User: The target is kinesin light chain from Dothideomycetes: MEKNFATCYFLIWKYAASLYADGEWKRSGELFAQIKDTSLRVLGEEHPSTLTSMANLASTFWNQGRWKEAEELFVQVKDTSLRVLGEEHPDTLISIANLAAIWKGQDRDDDALQ

The starting antibody Fv is: VH: QVQLQESGPGLVKPSETLSLTCTVSGGSISSDIYEWGWIRQPPGKGLEWIGSIFYSGHTDYNPSLKSRVTISVDTSKNQFSLKMNSMTAADTAVYYCARFLFEQSLSPLSGDSYFIDYWGQGTLVTVSS VL: QSALTQPPSVSGAPGQRVAISCTGSSANIVFSFGVHWYQQLPRTAPKLLIYGNNKRPSGVPDRFSGSQSGTSASLVITGLQPEDEADYFCQSYDLSSASWVFGTGTKVTVL

Computed backbone of the complex, before any changes:
């Protein structure tokens, strides 16, 4: 089972991405939540796979109008990336940009300019 | 440095089965992040994906070829293989084995990369009577 | 099955700039796992040149650059050199067909 984790991860990821591309945000989010929960349990909260799945889940919440849930996940990704990778790491900068996009969509321009 | 090398017959008769093997050296075929696959190129033409396999045995195939293609892996020999049934002249091509890599990004769905980082040298397979 | 469209050929003098387009759809350029480029020198296997739209692997000169906008991607070669004469292919993953897709290929000729 665990030696096939990467294979299952890719299969579910590809299907979730296809649903996302088709605008099926809820179904896509359910699959990314499944990936995130499994990766958190198997690999831990700081692992790139866990952070990436959280960012994708947050994006599905954003597209469903679930702004608070999206923000909470992006904040977690940003805080973890900042702590583990440092302020200037490309992934940390990406995580900050994700939050800025959320805040801009909510008319929180003061927060987004940070 | 990983290297991929194709082996098998260069000549196949119409209606027969092509059988090719790719030997991986300088790295292990048993990997959580790599897939192994086959791509072909008819002389003077473009590239066509045939299919790919994880070392666990999971396969993906080009839908237009799926009915006559089988890809397999032998982890003890660090090899993977292609079988293609019912060969015709249209199947004459250089056949490449390749290593496929999925690279993740924190940019949702727009930052991930899924590409070929290493190719074999290629082997010409001619389908002729 | 589906292909990414590239011009059949482009040419330039040494030192010049050439650009190669790669045109597709939302399912294979926009909502995909990036656009990647391979250089195929005469009578050799393809070699990775650009991945993830614009990233250069180690050893690829910075005169090669990539970009993506809308349903199109571009490879730019600046300071064109004789050894750049090759076929160039773009590649993506088409999410709607779950398939690897290659461009039609572009021959770059150095005059």
């Amino acid at each position: 089972m665990e030696k096939n984790f990467a294979t299952c991860y890719f299969l579910i990821w590809k299907y979730a991405a296809s649903l996302y591309a088709d605008g099926e945000w809820k179904r896509s989010g359910e699959l990314f939540a499944q990936i995130k929960d499994t990766s958190l349990r198997v690999l831990g909260e700081e692992h790139p796979s866990t952070l990436t799945s959280m960012a994708n889940l947050a994006s599905t919440f954003w597209n469903q109008g679930r702004w608070k849930e999206a923000e909470e996940l992006f904040v977690q990704v940003k805080d973890t990336s900042l702590r583990v990778l440092g302020e200037e790491h490309p992934d940390t900068l990406i995580s900050i940009a994700n939050l800025a996009a959320i805040w801009k969509g909510q008319d929180r321009d003061d927060d987004a300019l940070q | 440095q990983v290297q991929l090398q194709e082996s098998g017959p260069g000549l196949v008769k119409p209606s027969e089965t092509l059988s090719l093997t790719c030997t991986v050296s300088g790295g292990s075929i048993s990997s959580d992040i790599y897939e192994w696959g086959w791509i072909r190129q008819p002389p003077g033409k473009g590239l066509e994906w045939i299919g790919s396999i994880f070392y666990s045995g999971h396969t993906d195939y080009n839908p237009s070829l799926k009915s006559r293609v089988t890809i397999s892996v032998d982890t003890s020999k660090n090899q993977f293989s292609l079988k293609m049934n019912s060969m015709t002249a249209a199947d004459t091509a250089v056949y490449y084995c390749a290593r496929f890599l999925f690279e993740q990004s924190l940019s949702p769905l727009s930052g991930d990369s899924y590409f070929i980082d290493y190719w074999g040298q290629g082997t010409l397979v001619t389908v002729s009577s | 099955q589906s292909a990414l469209t590239q011009p059949p050929s482009v040419s330039g003098a040494p030192g010049q700039r050439v650009a190669i387009s790669c045109t597709g759809s939302s399912a294979n350029i926009v909502f995909s796992f990036g656009v990647h480029w391979y250089q195929q020198l005469p009578r050799t296997a393809p070699k990775l040149l650009i991945y993830g739209n614009n990233k250069r692997p180690s050893g690829v000169p910075d005169r090669f650059s990539g970009s993506q906008s809308g349903t199109s991607a571009s490879l730019v070669i600046t300071g064109l050199q004789p050894e750049d004469e090759a076929d160039y292919f773009c590649q993506s993953y088409d999410l709607s067909s779950a398939s690897w897709v290659f461009g039609t290929g572009t021959k770059v000729t150095v005059l």

Reply: All structures and binding changes here are computed predictions, not laboratory measurements.

User: Numbering each chain sequentially, what does heavy Ile33Leu/Phe102Glu/Asp112Phe do?

Reply: The starting design has no reliable pose, so these residues have no known contacts. The mutant comes out behind in the prediction and is equally hard to place. No single edit can be blamed.

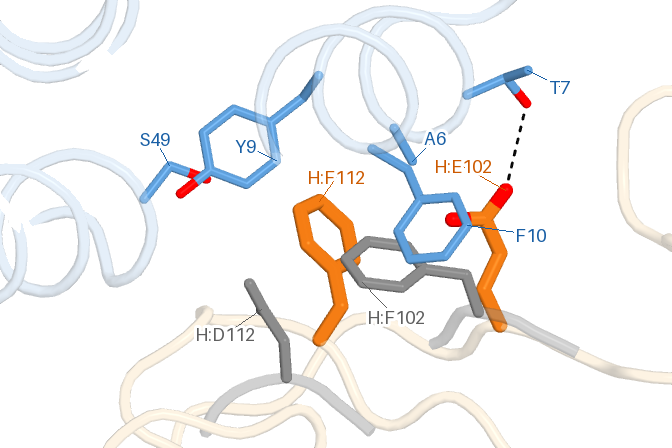
Heavy Asp112Phe and Phe102Glu near target Tyr9, Phe10 and Ser49, with old side chains gray, new ones orange and target residues blue. Here and below, any dashes link polar atoms that lie close in one sampled model; the text follows the consensus of the predictions, so the two can differ.

User: What about heavy Tyr114His?

Reply: This CDR-H3 tyrosine has no defined partner in the starting design. Predicted binding is reduced, and the pose stays too uncertain to say why.

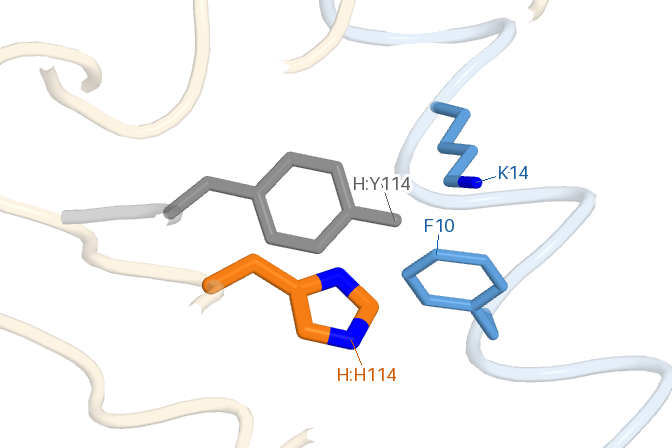
Heavy Tyr114His with target Phe10 and Lys14.

User: And heavy Asp112Ile?

Reply: The aspartate, also in CDR-H3, has no assignable contacts either. Trading its charge for a branched hydrocarbon is expected to hurt. No trustworthy pose emerges to explain this, and the starting sequence remains the working design.

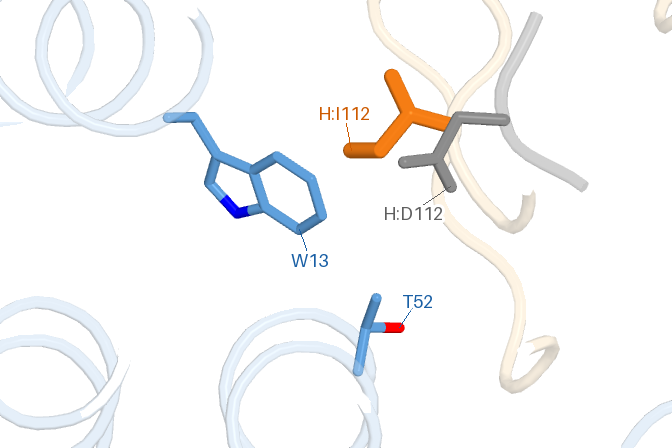
Heavy Asp112Ile with target Trp13 and Thr52.

User: How does light Ile29Thr fare?

Reply: Ile29 lies in CDR-L1, with its surroundings likewise unresolved. Predicted affinity increases, and this mutant becomes the working design. A credible pose appears, though Thr29 only grazes target Ala21. That hardly explains the gain, so the smaller, polar residue may act through the loop's shape.

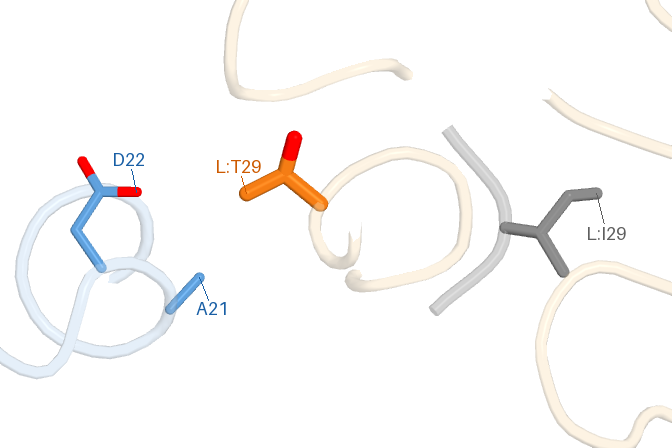
Light Ile29Thr with target Ala21 and Asp22.

User: What happens with light Tyr93Asn?

Reply: Tyr93, in CDR-L3, rests against target Lys14. The edit is predicted to destabilize the complex greatly, and the pose becomes uncertain. An aromatic ring can cradle lysine's long side chain, which a short amide probably cannot.

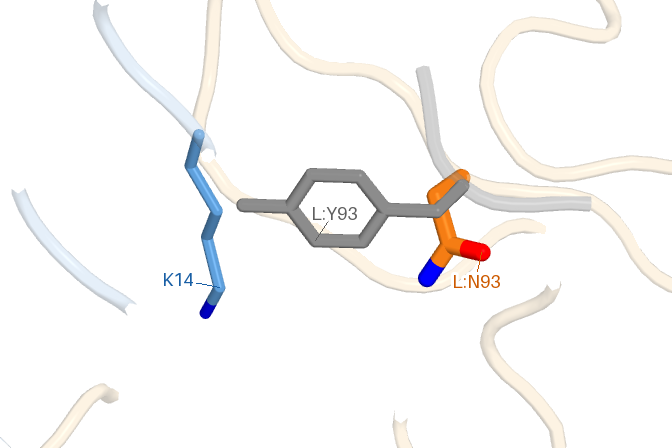
Light Tyr93Asn with target Lys14.

User: And light Phe33Ser?

Reply: This CDR-L1 ring covers target Lys14 and Ala17. The mutant falls behind the working design in the prediction. It has no dependable pose, plausibly because serine is too small and polar to cover that patch of helix.

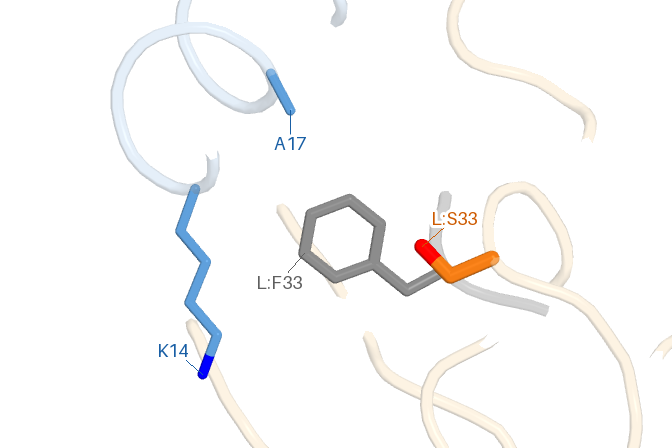
Light Phe33Ser with target Lys14 and Ala17.

User: What does heavy Phe102Met do?

Reply: Phe102, in CDR-H3, lies against target Phe10 and Trp13. Predicted binding is essentially unchanged. Methionine keeps the Phe10 contact but loses Trp13, suggesting that a flexible hydrophobic chain can substitute here. The working design keeps phenylalanine.

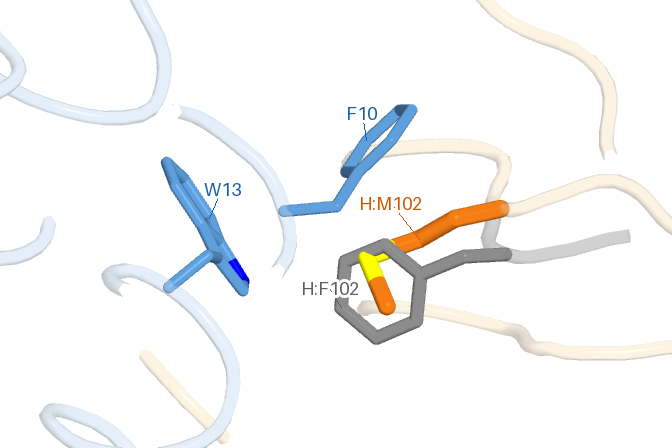
Heavy Phe102Met with target Phe10 and Trp13.

User: How about heavy Leu109Phe?

Reply: This CDR-H3 leucine just brushes target Tyr20. The edit is expected to help, and it joins light Ile29Thr in the working design. Phe109 contacts target Ala17, Tyr20, Phe32, Asn56, Ser59 and Thr60, and its backbone hydrogen-bonds to Asn56. The larger ring seems to fill space that leucine left open, outweighing the lost contact between heavy Tyr114 and target Lys14.

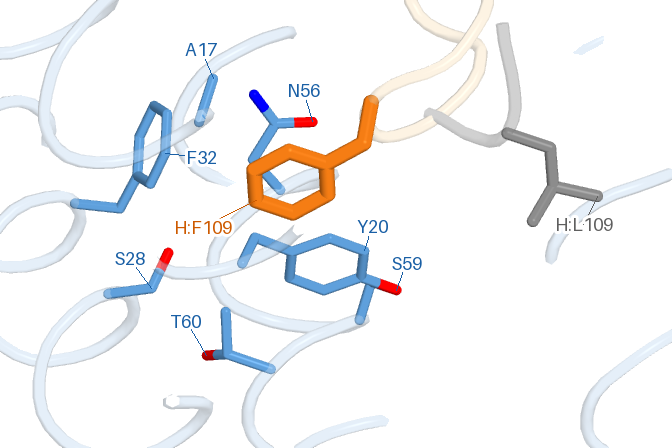
Heavy Leu109Phe with target Ala17, Tyr20, Phe32, Asn56, Ser59 and Thr60.

User: What about light Leu95Pro?

Reply: Leu95, in CDR-L3, touches target Ala17. Predicted affinity decreases, so leucine stays. Proline touches target Ser18 instead, and other contacts rearrange. Among the gains, heavy Glu35 forms a salt bridge with target Lys14. However, heavy His58, Gln104 and Leu106 lose contacts with target Thr7, Ser49 and Val77, respectively. Proline's rigid backbone may nudge the antibody into a poorer overall fit.

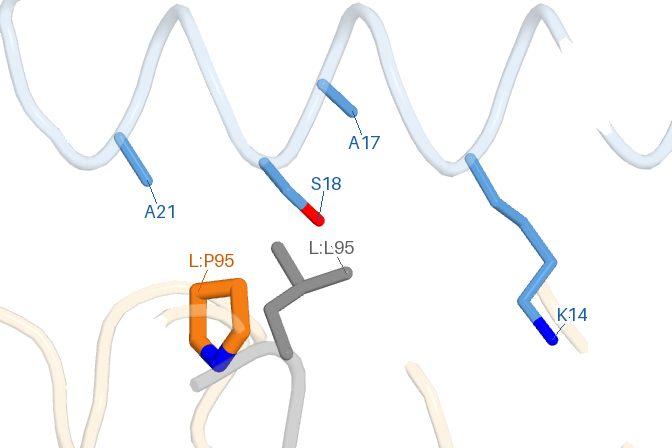
Light Leu95Pro with target Ala17 and Ser18.

User: And heavy Gln104Phe?

Reply: This CDR-H3 glutamine hydrogen-bonds to target Tyr9 and Ser49 and leans on Trp13 and Thr52. The mutant comes out far behind in the prediction, with no reliable pose. Phenylalanine cannot replace the amide's hydrogen bonds, and its bulk may crowd the site.

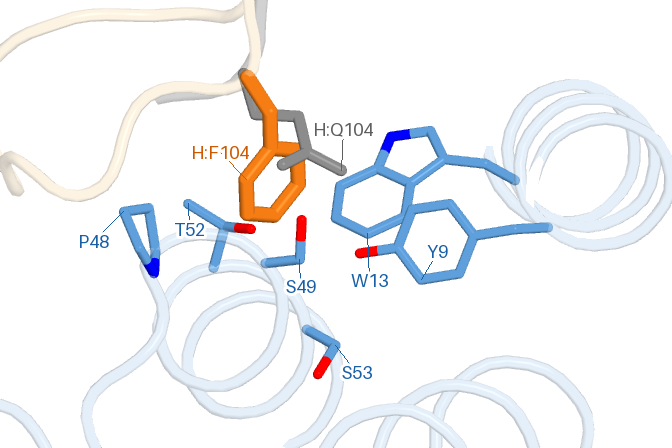
Heavy Gln104Phe with target Tyr9, Trp13, Ser49 and Thr52.

User: What does heavy Phe109His do?

Reply: Phe109 sits among target Ala17, Tyr20, Phe32 and their polar neighbors. Predicted binding is sharply reduced, and the pose is no longer well defined. Histidine is smaller and more polar, so the site probably needs hydrophobic bulk as well as a flat ring.

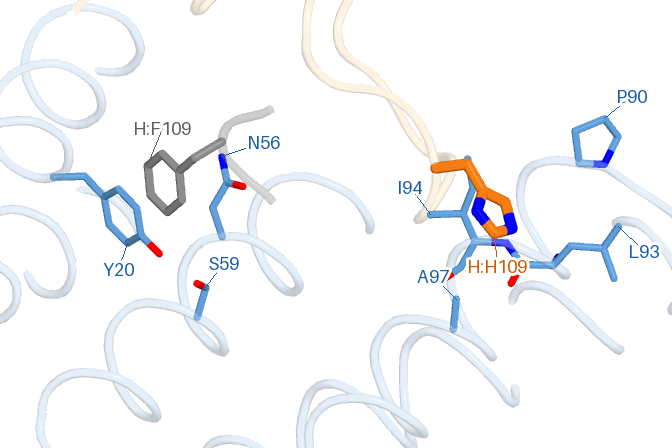
Heavy Phe109His with target Tyr20, Asn56 and Ser59.

User: How does heavy Glu35Gln/Leu106Met/Phe109Ser fare?

Reply: Glu35, in CDR-H1, touches target Phe10. Leu106, in CDR-H3, contacts target Leu51, Thr52, Val77, Asp91 and Ile94, with a backbone hydrogen bond to Asn98. Phe109 fills the site by target Tyr20. Together the edits are predicted to destabilize the complex severely, leaving no credible pose. Losing the ring at 109 would fit the histidine result, but the three effects cannot be separated.

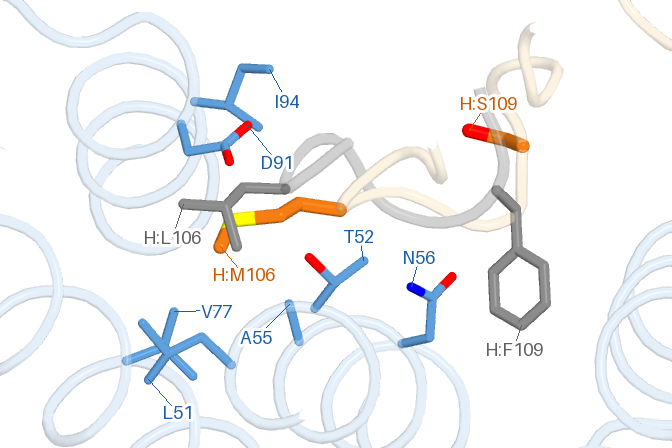
Heavy Leu106Met and Phe109Ser with target Leu51, Thr52, Asn56, Val77, Asp91 and Ile94.

User: What about heavy Gln104Asn/Ser105Ala/Leu106Arg?

Reply: In this stretch of CDR-H3, Gln104 bonds to target Tyr9 and Ser49, Ser105 skims Thr52, and Leu106 lies against a partly hydrophobic patch that includes Asp91. Predicted affinity increases greatly, making this the working design.

The pose shifts. Asn104 hydrogen-bonds to target Asn56, and Ala105 lightly touches Ile94. Arg106 forms a salt bridge with target Asp91 while keeping the Thr52 contact and the backbone bond to Asn98. Elsewhere, heavy Glu35 pairs with target Lys14, heavy Ser56 reaches target Lys3, and heavy Phe102 moves from target Phe10 to Ala17. Heavy Asp32 leaves target Ala6, and heavy Phe109 leaves Ala17. The new charge pairs are a plausible reason for the gain, but no edit can be credited alone.

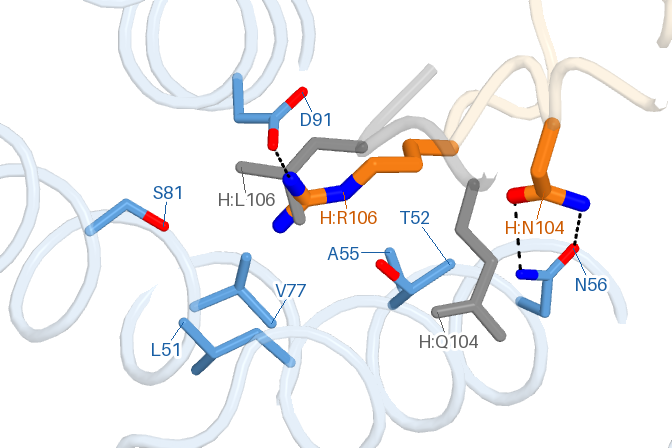
Heavy Leu106Arg and Gln104Asn with target Thr52, Asn56 and Asp91.

User: What does heavy Tyr114His do in this background?

Reply: Tyr114 now hydrogen-bonds to target Lys14. The edit is expected to hurt badly, and the mutant has no dependable pose. The shorter histidine probably cannot reach the lysine as tyrosine does, so Tyr114 stays.

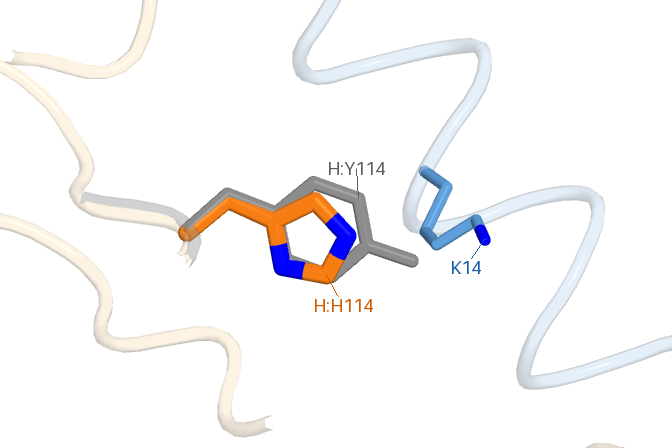
Heavy Tyr114His with target Lys14.

User: Which design is best overall?

Reply: The one carrying light Ile29Thr and heavy Gln104Asn/Ser105Ala/Leu106Arg/Leu109Phe has a confidently modelled interface and comes out far ahead of the start in the prediction: VH: QVQLQESGPGLVKPSETLSLTCTVSGGSISSDIYEWGWIRQPPGKGLEWIGSIFYSGHTDYNPSLKSRVTISVDTSKNQFSLKMNSMTAADTAVYYCARFLFENARSPFSGDSYFIDYWGQGTLVTVSS VL: QSALTQPPSVSGAPGQRVAISCTGSSANTVFSFGVHWYQQLPRTAPKLLIYGNNKRPSGVPDRFSGSQSGTSASLVITGLQPEDEADYFCQSYDLSSASWVFGTGTKVTVL

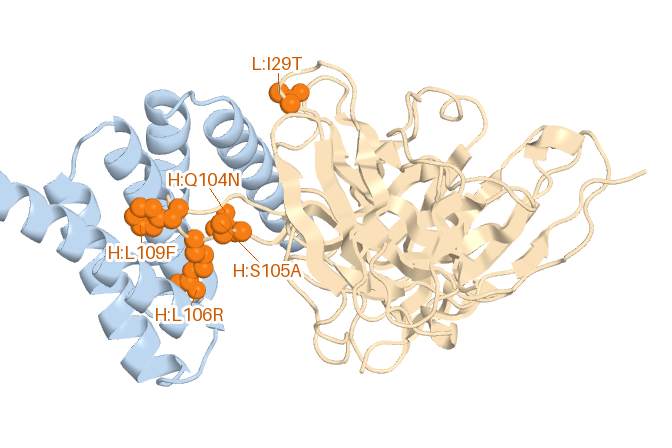
The final complex, with the target pale blue, the binder pale orange and side chains that differ from the start as orange spheres.

User: What does this target want from a binder?

Reply: The predictions favor a CDR-H3 that combines hydrophobic packing with well-placed polar groups. Heavy 109 suits a large nonpolar ring, which ends up against target Trp62, Asn98, Ala101 and Ile102, while heavy Pro108 meets Ser59, Trp62 and Phe74. Favored as a set are a small amide at heavy 104 for target Asn56, alanine at 105, and a positive charge at 106 for target Asp91. Heavy Ser107 adds a hydrogen bond to target Asn98.

On the target's first helix, Lys14 is met by acidic heavy Glu35 and hydrogen-bonding Tyr114. Heavy Phe54, Tyr55, Ser56 and His58 cover the stretch from target Lys3 to Leu11, though they are not varied here. The predictions also favor aromatics at light 33 and 93 and threonine at light 29, and heavy 102 tolerates methionine in the earlier pose.

They argue against small or polar replacements for the aromatics at light 33 and 93 and heavy 109 and 114, and against phenylalanine at heavy 104 or proline at light 95.